Engineer: The target is a DUF309 domain-containing protein from Hyphomicrobiales.

Target sequence: MMALEAALERAFNEIEPALVARLDAVLAEGLPDQPYWPGMTPRPGAGPVFEISRRAASDVTPANWRESEAWAAGFVLMRRGYFWEAHEVLEPVWQGLPPNGPDRPFVQAAIQYANGRLKAAMGRDKAAARLFAIASAHLEDARSRGFRPGGDGP

Starting minibinder: SELEKIKKYRKEAEKLFKKGSPSAQPVIDLIQAAFEKLSKKERKEAIKELKKFIEEKKKELEGGSLSSDSRQLIEMFVIDMTEFLSEYE

Here is the predicted structure of the unmutated complex.
């Protein structure tokens, strides 16, 4: 868990601050008052989360994913407690990455971390713990494939 | 009804397993949320149906034709749902 959160915090800190600030402003205006908790709150169907997700599905590539608005939005959403919505924007980032590369399992770790945070927020601690273990396994997989902070950098 | 939602979400799970996804958790969450809204009588029926579905997925895992991604999603679905249902028995 600590290694997982440290790795995700490092990834967040590597995102361009101006991009984070822009997305934070957009999401602050467009998010509903409550995050989506399946079975407890109304399921959202529109808004900036879905617009960002849709654009990411066509725009994210292995070359640009770290600078993508969807990657940044995933972290902004998690910081604001919108964990289901974080999954929504992160899924197209995951889809845009090669299945056999190191980056896809790292994004998958972020997604499963967001899923674990959702279950924890809903008071479902056993499910949360299982999802955090799954996310940590994806992080280890990413590292075994050569994942490095800051990308491929020399 | 919530029972009908569970049948719908099982079909969505099947599509997700074939298409691929970073996680089965969104469809698991929908099934569990619908299940928790059921009466005690309805839960007994749903447990039987969900266990049957889980057994069907376990048999698919024993076959040799699943992609690595589909196998991973089905395995996690089976584990999570089995543990969830055990809390209501």
């Amino acid at each position: 868990m600590m290694a997982l959160e440290a790795a995700l915090e490092r990834a967040f800190n590597e995102i361009e601050p101006a991009l984070v600030a822009r997305l934070d402003a957009v999401l602050a205006e467009g998010l509903p008052d409550q995050p989506y908790w399946p079975g407890m709150t109304p399921r959202p169907g529109a808004g900036p989360v879905f617009e960002i997700s849709r654009r990411a599905a066509s725009d994210v590539t292995p070359a640009n994913w770290r600078e993508s608005e969807a990657w940044a939005a995933g972290f902004v959403l998690m910081r604001r407690g919108y964990f289901w919505e974080a999954h929504e924007v992160l899924e197209p980032v995951w889809q845009g990455l090669p299945p056999n590369g190191p980056d896809r399992p790292f994004v998958q770790a972020a997604i499963q971390y967001a899923n674990g945070r959702l279950k924890a927020a809903m008071g479902r601690d056993k499910a949360a713990a299982r999802l955090f273990a799954i996310a940590s396994a994806h992080l280890e997989d990413a590292r075994s494939r050569g994942f490095r902070p800051g990308g491929d950098g020399p | 009804s919530e029972l009908e939602k569970i049948k719908k979400y099982r079909k969505e799970a099947e599509k997700l397993f074939k298409k691929g996804s970073p996680s089965a958790q969104p469809v698991i969450d929908l099934i569990q949320a619908a299940f928790e809204k059921l009466s005690k009588k309805e839960r007994k029926e749903a447990i039987k149906e969900l266990k049957k579905f889980i057994e069907e997925k376990k048999k698919e895992l024993e076959g040799g034709s699943l992609s690595s991604d589909s196998r991973q999603l089905i395995e996690m679905f089976v584990i999570d749902m089995t543990e969830f249902l055990s809390e209501y028995e």

All structures and outcomes here are computed, not measured.

The first mutant carries P26→H and A33→F in binder helix 2, and D80→T in helix 4. P26 rests on target H87, A33 on target P38, and D80 forms a salt bridge with target R130. In the model, does the complex tighten or loosen?

Analyst: The modelled complex loosens greatly. H26 hydrogen-bonds to target H87 and F33 reaches target G39 and M40, but T80 gives up the salt bridge. Binder P22 and S23 also lose hydrogen bonds to target Q108 and Q112, which may outweigh the gains. The starting design remains the template.

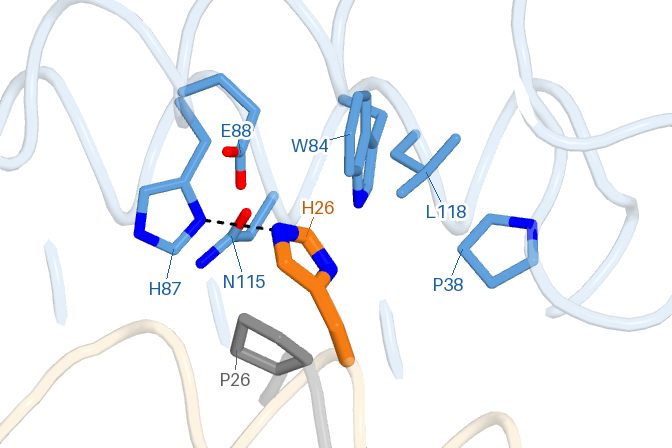
P26→H near target W84, H87 and N115, with the old side chain gray, the new one orange and target residues blue. These views use one predicted model apiece and draw its polar contacts as dashes; the description keeps to bonds found in a majority of the models.

Engineer: Take S21→R, in the loop before helix 2, with I79→E in helix 4. S21 grazes target E91 and W94, and I79 lies against target R130. Is weaker binding predicted?

Analyst: No, better binding is predicted, and both mutations enter the template. R21 forms a salt bridge with target E91, while E79 only brushes R130. The new charge pair is the likelier cause, though neither mutation is tried alone.

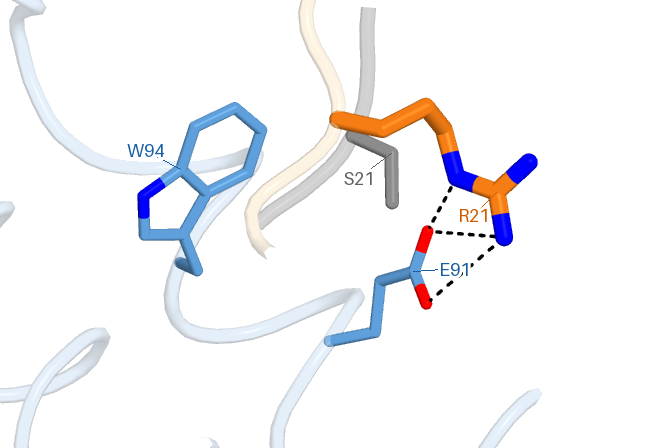
S21→R beside target E91 and W94.

Engineer: Now Q25→F and A33→G in helix 2, with E83→R in helix 4. Q25 sits on target N115 and L131, A33 skims target P38 and G39, and E83 touches target K126 and pairs with R130. Is predicted binding increased, decreased or unchanged?

Analyst: Sharply decreased, with no reliable placement for the binder. Arginine may be repelled by target K126 and R130, and glycine tends to destabilize helices.

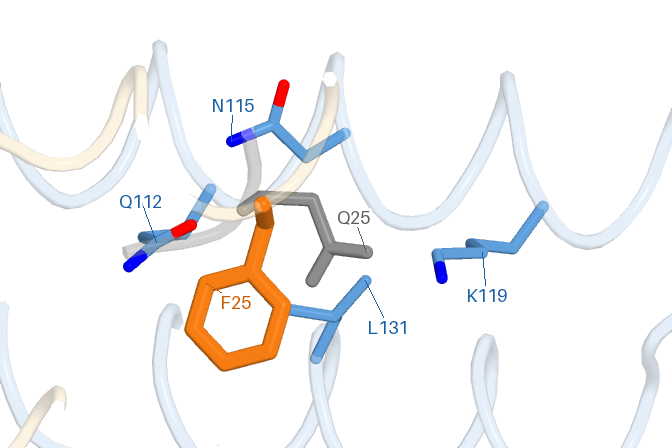
Q25→F among target Q112, N115, K119 and L131.

Engineer: What do A33→S and E83→N, at two of those same sites, do to the predicted strength of the complex?

Analyst: They weaken it greatly in the prediction. S33 hardly meets target G39, and N83 hardly meets R130. Losing the salt bridge plausibly matters, since asparagine is shorter than glutamate and uncharged.

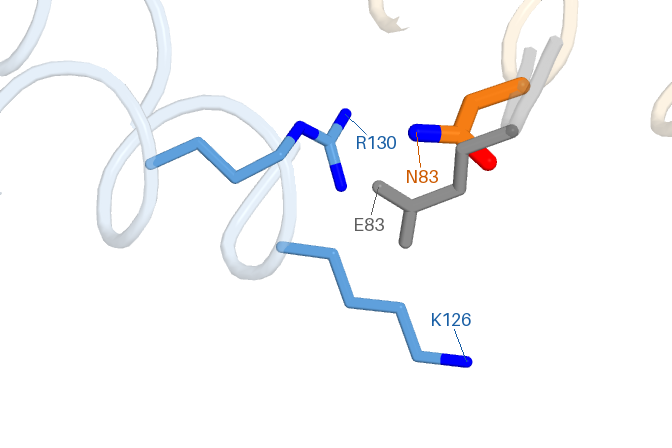
E83→N beside target K126 and R130.

Engineer: Consider P22→V, K37→L and E79→W. P22, early in helix 2, nestles against target E91, W94 and I111, with a backbone hydrogen bond to Q108. K37, later in that helix, has no stable partner, and E79 brushes target R130. Is this predicted to be a stronger binder?

Analyst: No, it is predicted to be far weaker, and no dependable pose emerges. Branched valine may fit poorly where proline's compact ring sits, and tryptophan removes a negative charge near target R130.

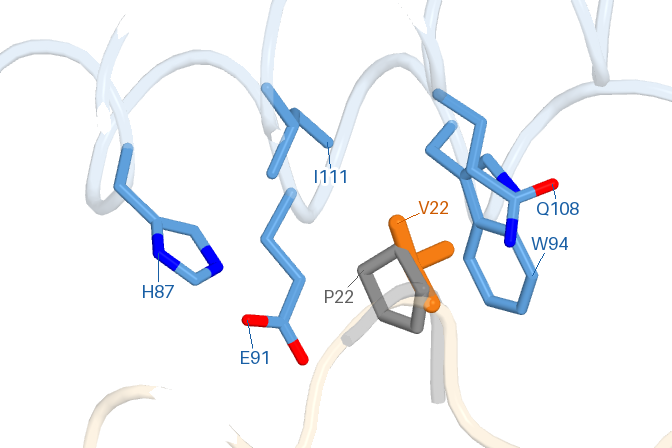
P22→V overlaid on the template's pose, near target E91, W94, Q108 and I111.

Engineer: Are P22→L and E79→W harmful or helpful, with binder K37 left alone?

Analyst: Very harmful in the model, again without a trustworthy pose. So the loss does not require K37→L. Leucine may crowd proline's site, but W79 appears in both mutants and could be responsible.

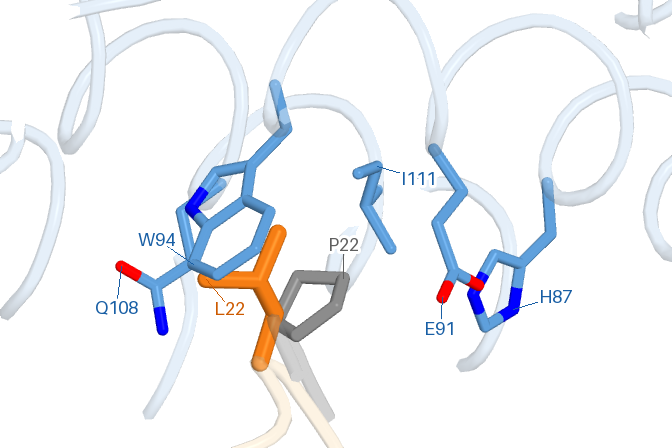
P22→L overlaid on the template's pose, near target E91, W94, Q108 and I111.

Engineer: Next are G20→M, R21→W, P22→Q and D80→Y. Loop residue G20 skims target W94 and Q95, R21 pairs with target E91, P22 sits against target W94 and I111, and D80 now only grazes target A127 and R130. Is the modelled complex tighter or looser?

Analyst: Much looser, as computed, and the binder's position is uncertain. Tryptophan cannot make the salt bridge to target E91, and enlarging consecutive residues may overfill that region.

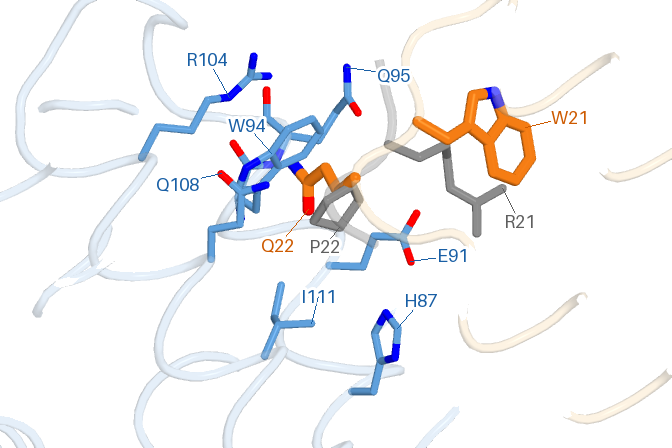
P22→Q and R21→W overlaid on the template's pose, near target E91, W94, Q95 and I111.

Engineer: Try R21→K, Q25→Y, L30→A and E79→V. R21 pairs with target E91 and Q25 covers target N115 and L131. L30, in helix 2, brushes target R43, as E79 does R130. Is this mutant expected to bind less well than the template?

Analyst: Yes, much weaker binding is predicted. K21 keeps the salt bridge, Y25 adds target Q112, A30 meets P38 and V79 leans on R130. However, binder P22 and S23 lose their hydrogen bonds to target Q108, Q112 and N115. The bulky tyrosine may nudge the start of helix 2 out of place.

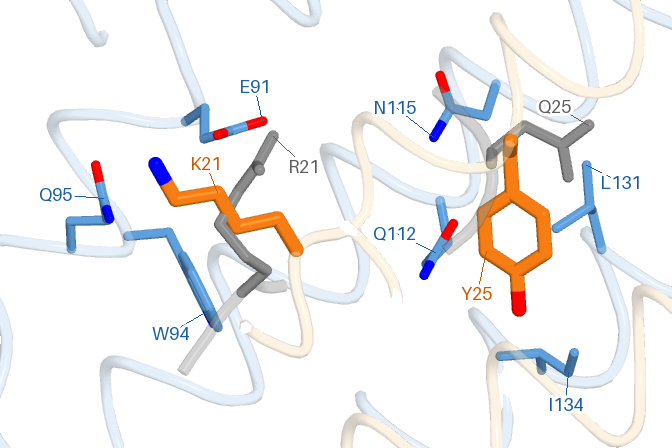
Q25→Y and R21→K near target E91, Q112, N115 and L131.

Engineer: How would you classify S23→W, A33→Q and E79→Q? S23, in helix 2, hydrogen-bonds to target Q112 and N115. A33 lightly touches target P38 and G39, and E79 target R130.

Analyst: Predicted binding is greatly decreased, with no credible pose. Tryptophan probably cannot fit the small polar site that serine occupies, though the other mutations may contribute.

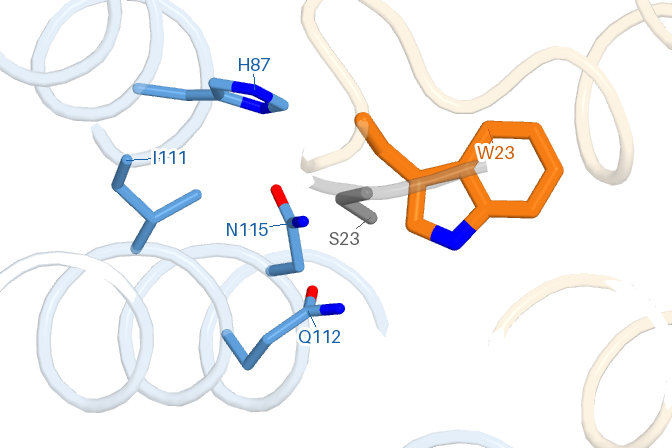
S23→W among target H87, I111, Q112 and N115.

Engineer: What about P22→A, Q25→L, P26→V and L30→F, all in helix 2? In order, the old residues meet target W94 and I111, N115 and L131, H87, and, faintly, R43. What happens to the complex?

Analyst: It is predicted to weaken greatly, and the binder shifts. F30 lies against target Y36, P38 and R43, and V26 against W84, but A22 and L25 make only glancing contact. Binder S23 loses its hydrogen bonds. New hydrophobic contacts apparently do not compensate for unseating the start of the helix.

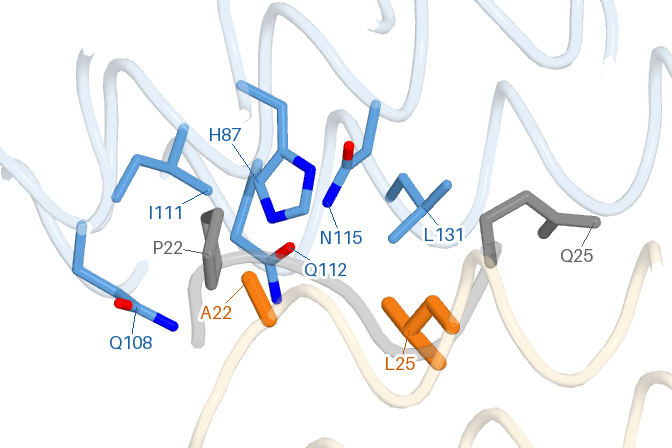
P22→A and Q25→L near target Q108, I111, N115 and L131, with the old binder overlaid on the new pose.

Engineer: Take R21→K, P22→Q and E83→K. R21 pairs with target E91, P22 rests on target W94 and I111, and E83 pairs with target R130. Is this mutant expected to be a stronger binder?

Analyst: No, the prediction is far weaker, with no settled pose. Lysine can preserve the pairing with target E91, so suspicion falls more on the longer residue at 22 and the charge reversal at 83.

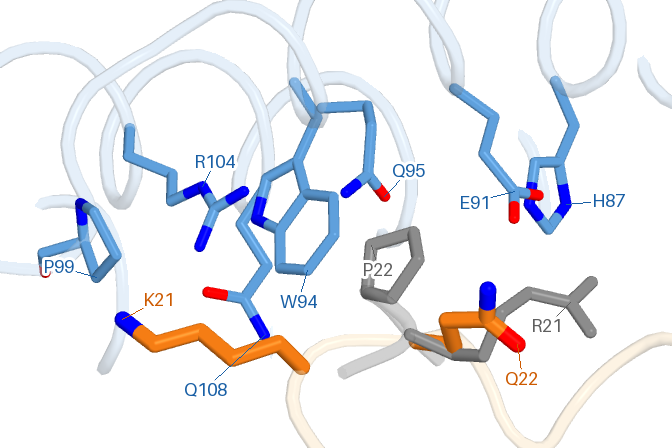
P22→Q and R21→K overlaid on the template's pose, near target E91, W94 and Q108.

Engineer: Now P22→A, Q25→S and D29→E in helix 2, plus M76→Y in helix 4. P22 and Q25 have the contacts just described. D29 touches target P38 and pairs with K119, while M76 rests on target I134. Harmful or helpful?

Analyst: Neither; it is roughly neutral in the model, so the template stays. A22 still fits against target W94 and I111, with backbone hydrogen bonds to E91, Q108 and Q112. S25 retains glutamine's partners, E29 keeps the salt bridge and adds target L118, and Y76 covers target L131 and I134. Proline is thus replaceable in this setting, perhaps because alanine is also compact.

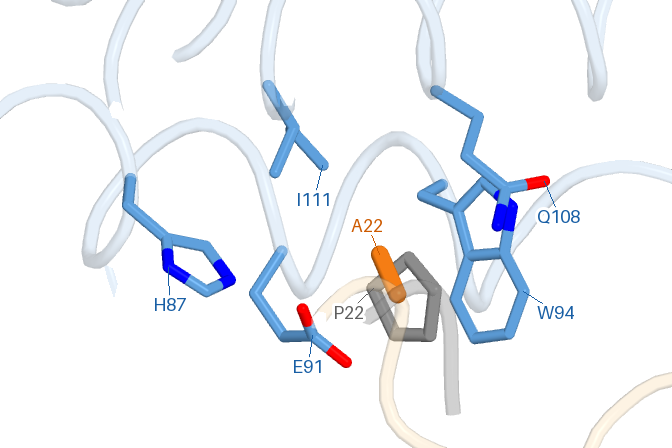
P22→A near target E91, W94, Q108 and I111.

Engineer: Do R21→F, E36→S and E79→K tighten or loosen the modelled complex? R21 pairs with target E91, E36 in helix 2 pairs with target R124, and E79 lies near target R130.

Analyst: They loosen the modelled complex greatly. F21 touches target E91 without a charge to offer, S36 merely skims target G39, and K79 puts a positive charge against R130. The lost salt bridges are a likely cause.

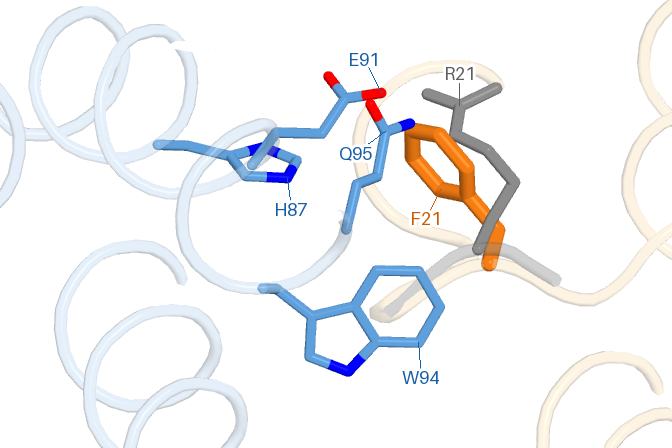
R21→F near target H87, E91, W94 and Q95.

Engineer: Is weaker binding predicted for D29→Y, A33→M and M76→H? D29 pairs with target K119 beside P38, A33 skims target P38 and G39, and M76 rests on target I134.

Analyst: Yes, far weaker binding is predicted, and the pose is unresolved. Tyrosine removes the charge facing target K119, and together with methionine may crowd the target's loop around P38.

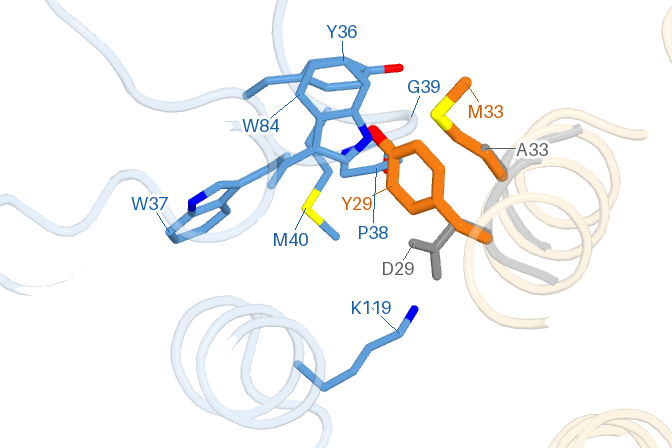
D29→Y and A33→M overlaid on the template's pose, near target P38, G39, M40 and K119.

Engineer: Classify A34→L, E62→K and M76→N. Neither A34 in helix 2 nor E62 in helix 3 has a stable target contact, and M76 lies on target I134.

Analyst: Predicted binding is increased, and all three join the template. N76 still meets target I134, while L34 and K62 have no lasting partner. Elsewhere, binder E79 and D80 gain salt bridges to target R130 and R124, and P22 gains a backbone hydrogen bond to target Q112. The helices may settle more favorably, but the mutated residues' own contacts do not explain the gain.

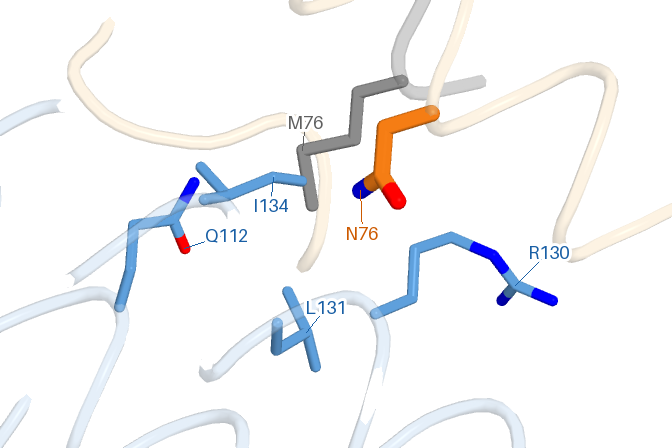
M76→N near target R130, L131 and I134.

Engineer: What do K7→R, S23→N, L30→A and A46→M do to the complex? K7 in helix 1 and A46 in helix 3 make no regular target contact. S23 hydrogen-bonds to target Q112 and N115, and L30 grazes target R43.

Analyst: They are predicted to strengthen it, and this mutant becomes the template. N23 meets target E91 and makes a backbone hydrogen bond with H87, A30 sits on target P38, and R7 and M46 stay out of contact. Binder P22 trades its hydrogen bonds to target Q108 and Q112 for N115, while binder P26 and D29 gain target W84 and M122. Helix 2 may seat better, although L30→A also appears in a much poorer mutant and cannot be credited alone.

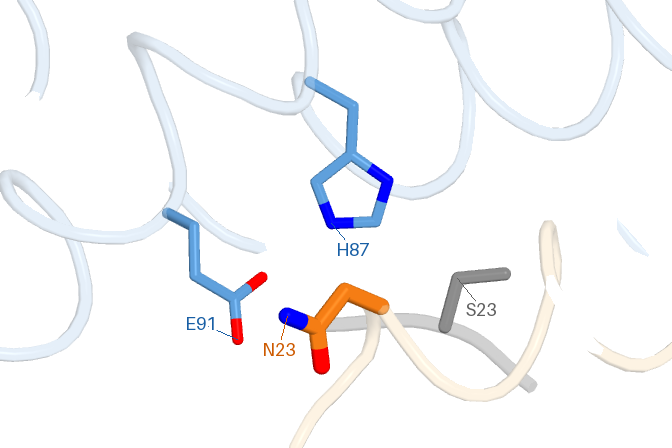
S23→N beside target H87 and E91, with the old binder overlaid on the new pose.

Engineer: Consider P22→S, D29→I and E83→K. P22 sits against target W94, Q108 and I111, D29 pairs with target K119, and E83 with target R130. Is it predicted to be a stronger binder?

Analyst: No, it is predicted to be far weaker, and it adopts a different pose. S22 loses regular contact, I29 lies on target P38 and G39, and K83 pairs with target E88 near W84 and H87. Removing the acids that face K119 and R130 probably helps dislodge the original arrangement.

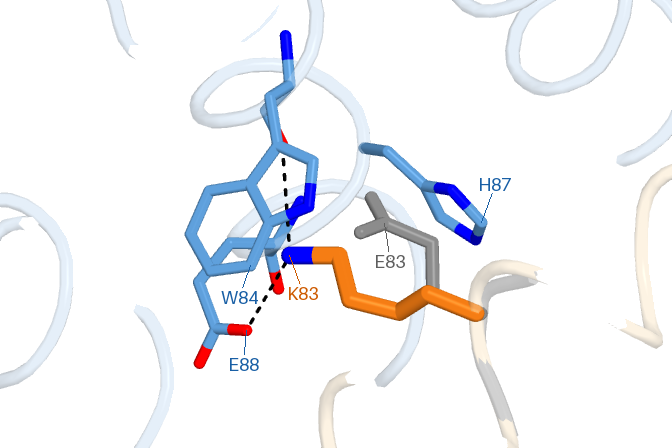
E83→K near target W84, H87 and E88, with the old binder overlaid on the new pose.

Engineer: Which design is best overall?

Analyst: The template carrying K7→R, S21→R, S23→N, L30→A, A34→L, A46→M, E62→K, M76→N and I79→E. Its predicted binding is far better than the start's, with a confidently modelled interface.

Final sequence: SELEKIRKYRKEAEKLFKKGRPNAQPVIDAIQALFEKLSKKERKEMIKELKKFIEEKKKELKGGSLSSDSRQLIENFVEDMTEFLSEYE

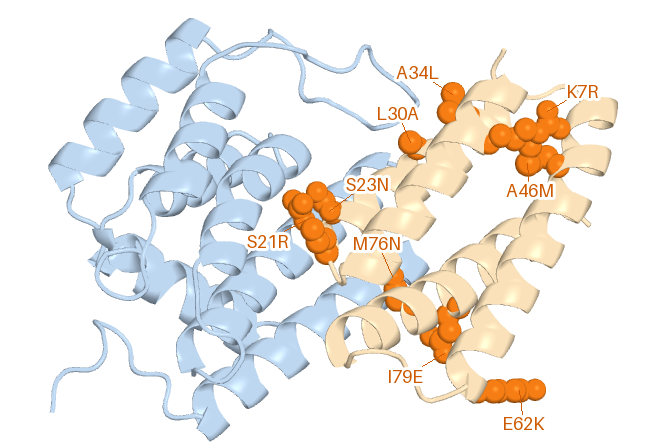
The final complex, with the target pale blue, the binder pale orange and side chains that differ from the start as orange spheres.

Engineer: What does this target want from a binder?

Analyst: The predictions favor a closely seated helix 2, supported by helix 4. Binder position 21 suits a positive residue facing target E91. Position 22 suits compact proline, or in one setting alanine, against target W94 and I111. Modest polar residues suit 23 and 25, P26 rests on target W84 and H87, and alanines at 30 and 33 fit the target's P38 to M40 loop. Position 76 accepts varied side chains against target I134.

Acids are favored at binder positions 29, 36, 79, 80 and 83, facing the target's basic patch of K119, R124, K126 and R130. Since mutations always come in groups, these preferences are inferences. The predictions argue against bulky residues at 22, 23, 25 and 33, against neutralizing or reversing those acids, and against trading salt bridges for extra hydrophobic contact.